The target is a cysteine dioxygenase family protein from Pseudonocardiales.

Target sequence: MRLAAHPEWWRPLVDYRTDTRWYRLLERAEQHEVWLLSWLPGQGTDLHDHGPASGAFAIAAGTLTERVVAAKPGGSPVEVTRALAAGRCRAFGPHYVHQVTNTGAVPAVSVHVYTPGLTMMNRYRVEPGELRHAAAERAGVDW

Starting minibinder: MRLVKRRRISEDDDGNATYEYIFEDPDTGELRRVRVLRRVFFPSEGLIVGELLAMARLAPTDEPFDFELVDAADDDQ

Nothing here was measured: every structure and every outcome is a computed prediction.

## Step 1: A56V and R57K

Both mutations fell in the binder's helix, where A56 rested on target G55 and R57 lay against target T115. The pair scored level with the starting design, which remained the incumbent. The valine reached across target S54, G55, A56 and T115, but the lysine found no lasting partner and the pose shifted. Gains and losses may have cancelled.

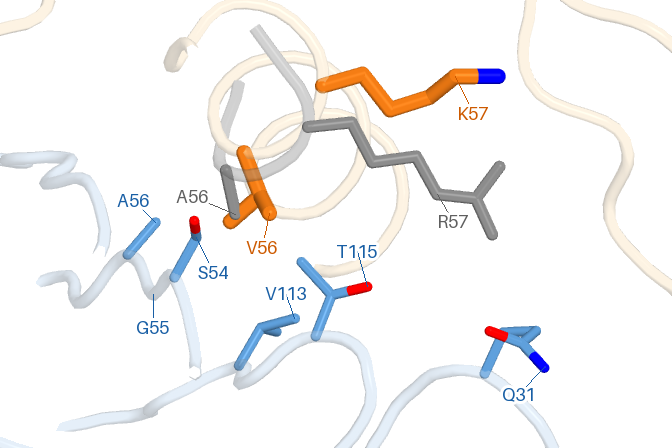
A56V and R57K near target S54, G55, A56 and T115, with old side chains gray, new ones orange and target residues blue. Here and below, any dashes link polar atoms that lie close in one sampled model; some don't hold up in repeat predictions, and the text doesn't count them.

## Step 2: L37Y

L37, on the binder's third strand, only grazed target H32. With tyrosine there, the design scored above the incumbent and replaced it. The new ring also just brushed H32, so the contacts do not explain the gain.

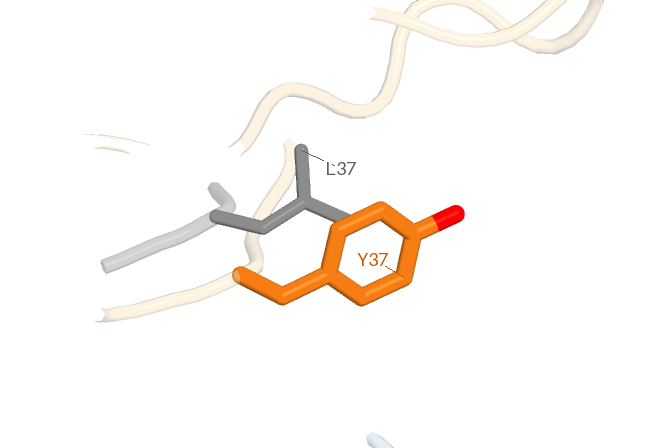
L37Y, with no target residue near enough to draw.

## Step 3: F42Y

In the loop before the binder's helix, F42 lay against target W9. Adding a hydroxyl left the design about even with the incumbent, and the mutation was dropped. The tyrosine made no persistent target contact, suggesting that this aromatic pairing was dispensable.

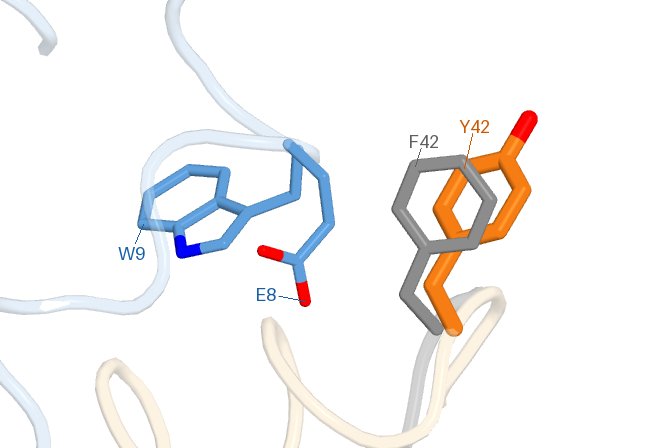
F42Y beside target E8 and W9.

## Step 4: I48T

The binder's helical I48 was seated against target L3. The threonine variant scored below the incumbent and was discarded. It gave no reliable pose from which to read contacts, but a smaller, polar side chain would plausibly suit a leucine neighbour less well.

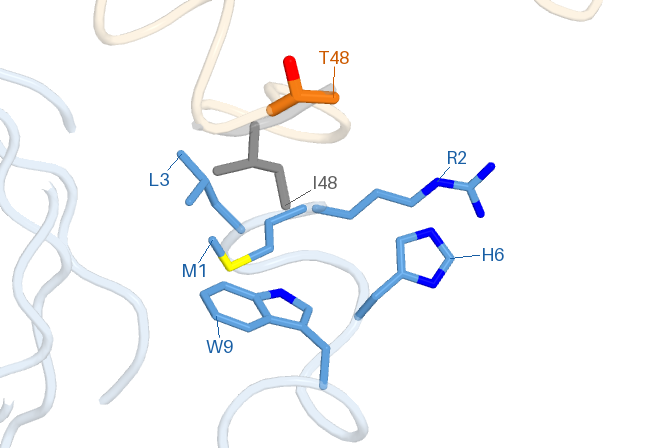
I48T near target M1, L3, H6 and W9.

## Step 5: F65S

F65, on the binder's fourth strand, touched target A91 with its ring and hydrogen-bonded to it backbone to backbone. Serine scored on a par with the incumbent and was not kept. The side-chain packing disappeared while the hydrogen bond survived, so the main chain probably mattered more here than the ring.

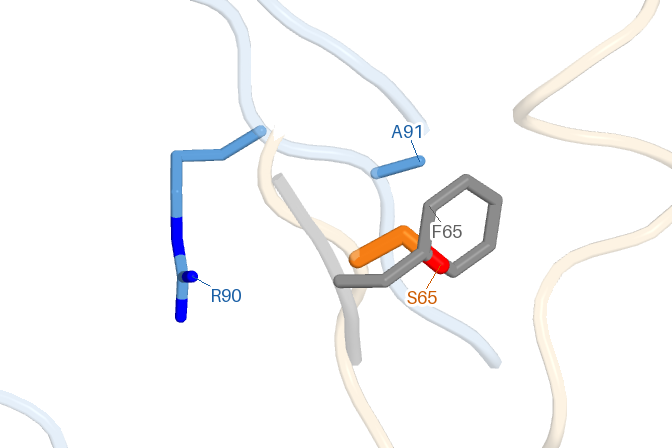
F65S beside target R90 and A91.

## Step 6: P64F

Just before that strand, binder P64 nestled against target F92 and Y96. Phenylalanine made no real difference, and the incumbent stood. The ring added target R90 to those partners, and binder D62 and E63 formed backbone hydrogen bonds with target P94 and G93, respectively. Binder V49 lost target W9, but whether that offset the gains is unclear.

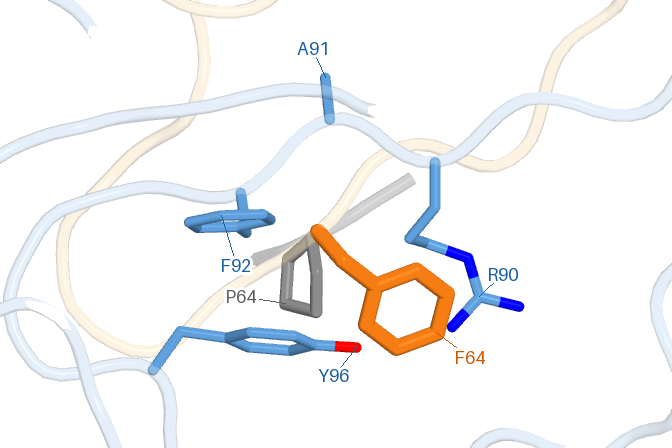
P64F among target R90, A91, F92 and Y96.

## Step 7: F41P

The binder's loop residue F41 had no regular partner on the target. The proline variant tied with the incumbent and was set aside. Proline made no lasting contact either. Nearby, binder F42 left target W9 and binder S44 lost its hydrogen bond to target E8, which suggests that neither interaction was essential.

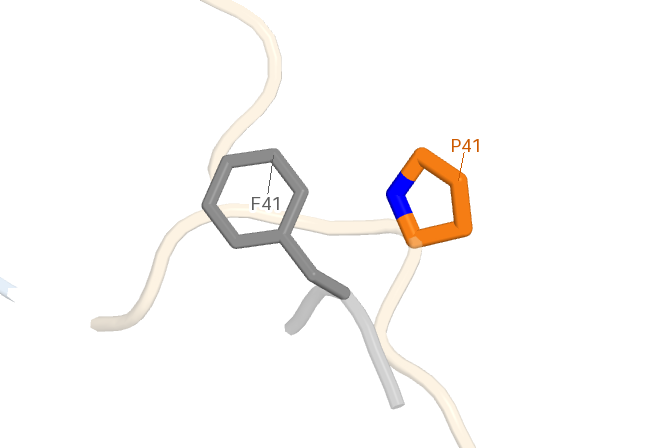
F41P, with the old binder laid onto the new pose and no target residue within drawing range.

## Step 8: D66Y

On the binder's fourth strand, D66 formed salt bridges with target R88 and R90 and also leaned on R90. Tyrosine scored below the incumbent and was rejected. It lay against target V68, R82 and R90, but the salt bridges were gone. Packing apparently could not replace a negative charge on this arginine-rich surface.

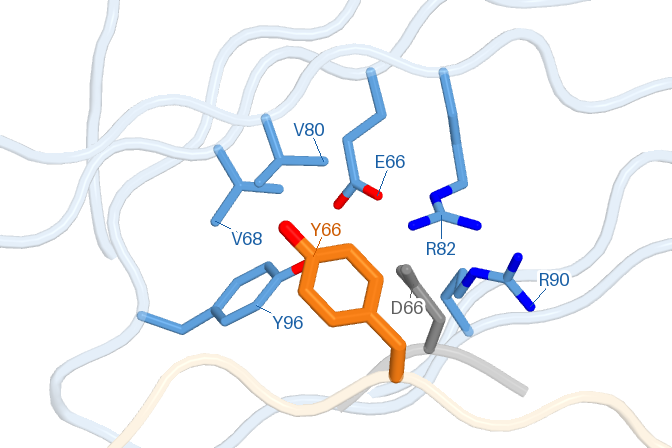
D66Y near target V68, R82, R90 and Y96, with the old binder laid onto the new pose.

## Step 9: E11D and D66E

This step exchanged acids at binder E11, a first-strand residue without a consistent target contact, and at D66, the partner of target R88 and R90. The result was level with the incumbent, and neither mutation was retained. D11 stayed out of the interface, while E66 kept the R88 salt bridge and touched R90 without bridging to it. Taken with the tyrosine, this suggests that charge mattered more than length at position 66.

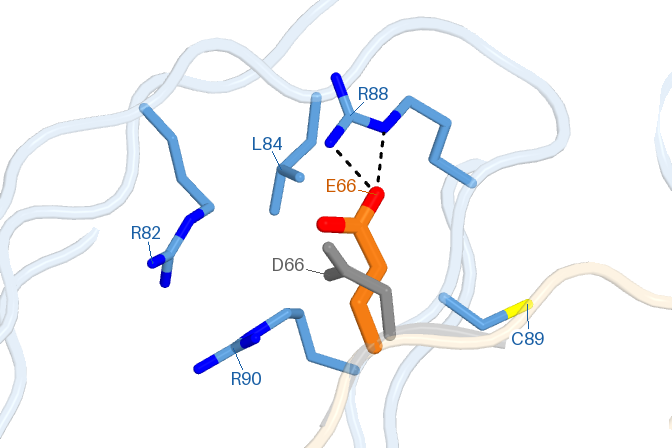
D66E near target R82, R88 and R90.

## Step 10: L52A and P60E

Binder L52 reached from the helix into a hydrophobic patch of target A56, A58, C89, V111 and V113, while P60, in the following loop, skimmed target G93. The double mutant scored about the same as the incumbent, which stayed. The alanine retained only V113, and the glutamate lightly brushed target S54, G93, P94 and T115. The contacts do not explain why losing so much packing cost so little, and L52A was never tried alone.

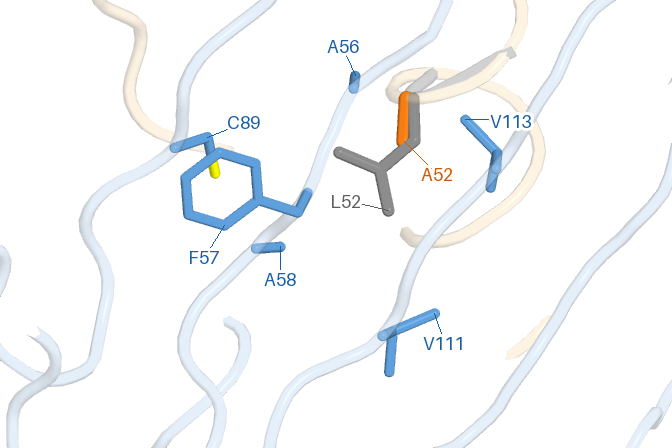
L52A facing target A56, A58, C89, V111 and V113.

## Step 11: S44L and A56S

Early in the binder's helix, S44 touched target H6 and hydrogen-bonded to target E8; further along, A56 sat on target G55. Together the mutations scored below the incumbent and were dropped. The leucine kept H6 but lost the hydrogen bond, while the serine kept G55 and gained a hydrogen bond to target T115. The E8 bond had vanished harmlessly in step 7, so it is a weak explanation, and neither mutation can be singled out.

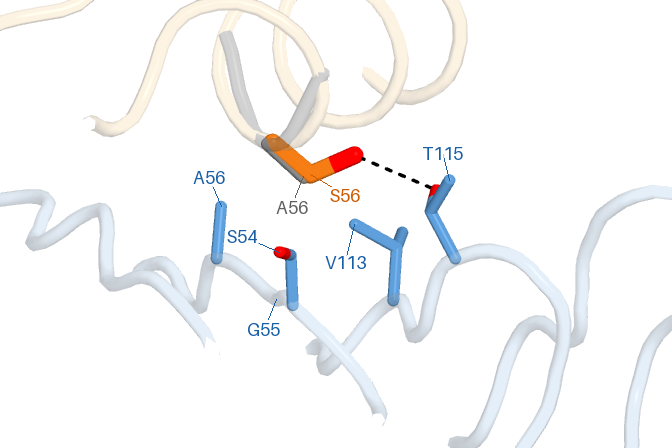
A56S near target S54, G55, A56 and T115.

## Step 12: E45L

The binder's helical E45 lay on target W9, with its carboxylate close to the like charge of target E27. Leucine scored above the incumbent and was carried forward. It kept W9 and added target L26. Binder R38 lost its salt bridge to E27, but binder R39 settled against E27, bonding to it through the main chain and to the backbone of L26 through the side chain. Relief of repulsion and a better hydrophobic match probably both helped.

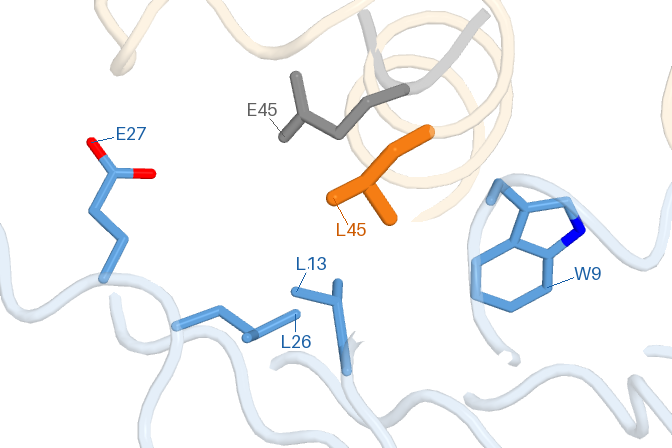
E45L among target W9, L13, L26 and E27.

## Step 13: V70G

V70, in the binder's tail beyond the fourth strand, had no sustained contact with the target. The glycine variant scored above the incumbent and took its place. Glycine made no lasting contact either, leaving the gain without an evident cause at the interface.

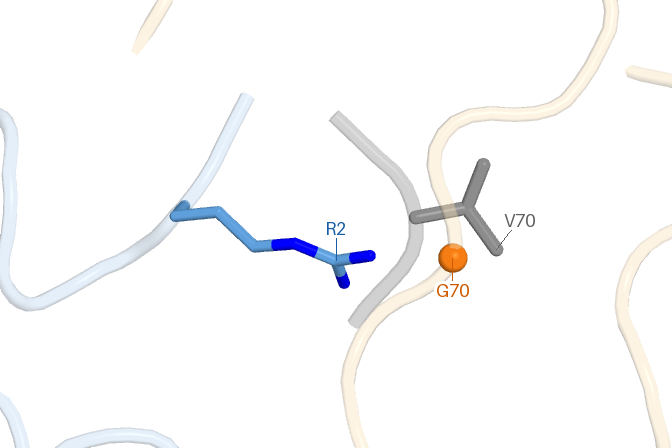
V70G near target R2.

## Step 14: L45V

The leucine now at binder position 45 spanned target W9 and L26. Shortened to valine, it scored below the incumbent, so leucine stayed. Valine reached only W9, and binder R39 lost its hydrogen bond to the L26 backbone. With glutamate and valine both trailing leucine, the site seemed to need a nonpolar side chain long enough to reach L26.

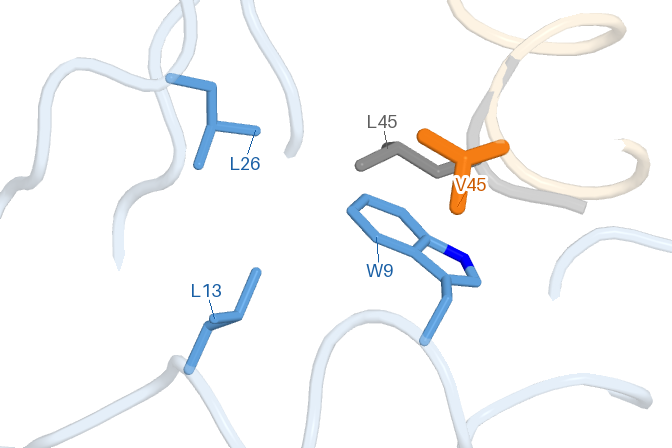
L45V beside target W9, L13 and L26.

## Step 15: R39F

From the binder's third strand, R39 hydrogen-bonded to the backbone of target L26, rested on target E27 and bonded to E27 through its own main chain. Phenylalanine scored far below the incumbent and was discarded. The ring hardly met E27, both hydrogen bonds were lost, and binder F42 and L45 came off target W9. The arginine may have been holding this whole edge of the interface in place.

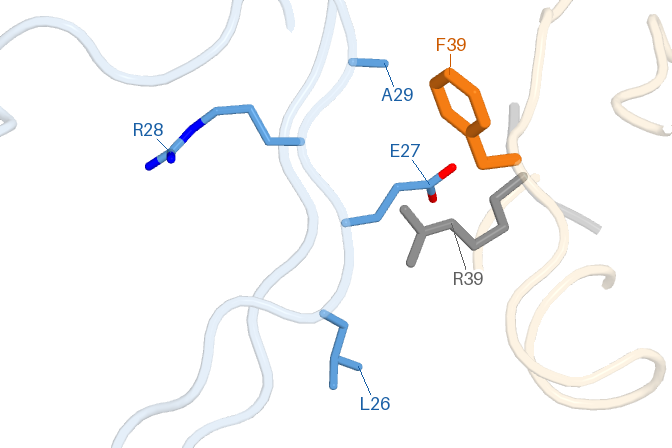
R39F near target L26, E27, R28 and A29.

## Step 16: I48A

By now, I48 in the binder's helix touched both target L3 and W9. The alanine variant scored below the incumbent and was not adopted. It kept L3 but no longer reached W9, and binder R39 lost its hold on target L26 and E27. Since threonine had also fallen short, the position probably needed hydrophobic bulk.

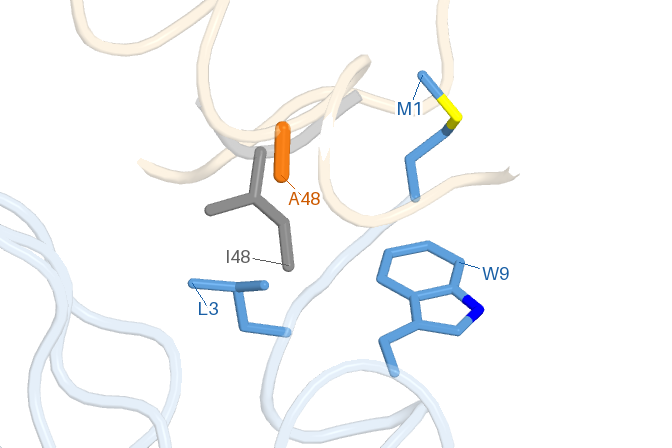
I48A near target M1, L3 and W9.

## Step 17: R39S

Serine was next to replace binder R39, with its hydrogen bonds to target L26 and E27 and its packing against E27. This design scored far below the incumbent, and arginine was retained. The main-chain bond to E27 survived, but the side-chain interactions did not, and binder F42 and L45 again left target W9. Neither a large ring nor a short hydroxyl could substitute, which points to arginine's combination of reach, hydrogen bonding and positive charge.

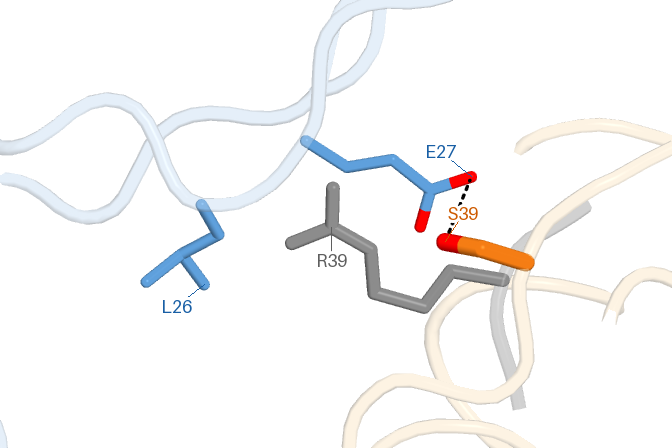
R39S beside target L26 and E27.

## Step 18: F41M and F65W

The binder's loop residue F41 had come to lie on target L26, while F65 still touched target A91 and paired with its backbone. The two mutations together scored above the incumbent and were kept. Methionine lay against target E27, and tryptophan preserved only the backbone bond to A91. Binder E68 gained a salt bridge to target R88, while binder D66 lost its bridge to R90. Neither mutation was tried alone, so the credit cannot be divided.

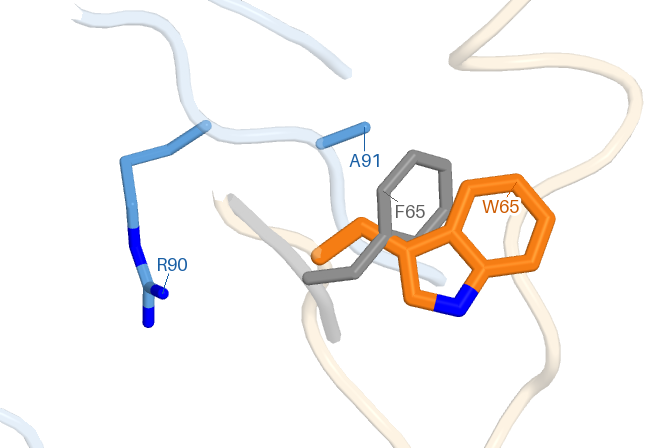
F65W beside target R90 and A91.

## The final design

The best design carried L37Y, F41M, E45L, F65W and V70G. It scored far above the start, with a confidently predicted interface.

Final sequence: MRLVKRRRISEDDDGNATYEYIFEDPDTGELRRVRVYRRVMFPSLGLIVGELLAMARLAPTDEPWDFELGDAADDDQ

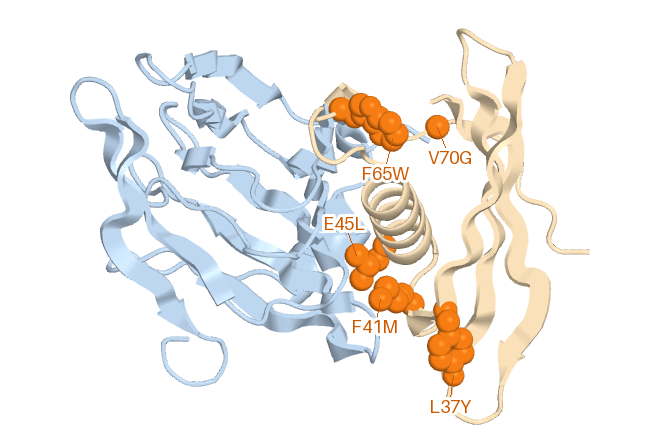
The whole final complex, with the target pale blue, the binder pale orange and side chains that differ from the start as orange spheres.

## What this target wants

The predictions favor a binder helix with a nonpolar face: leucine at 45 spanning target W9 and L26, and isoleucine at 48 against target L3 and W9. Binder V49, L52 and L53 continue that face over the target's sheet, although the need for bulk at 52 was not established. Beside the helix, arginine at binder position 39 is strongly preferred, next to target E27.

They also favor a binder strand that pairs with target A91 and C89 through the backbones of positions 65 and 67, with an acid at 66 facing the target's arginines. Positions 42, 64 and 65 tolerated other side chains. Y37 and G70 helped for reasons the contacts do not reveal.

The changes predicted to hurt are replacing R39, shrinking 45 or 48, putting an acid at 45 near target E27, and trading the charge at 66 for an aromatic ring.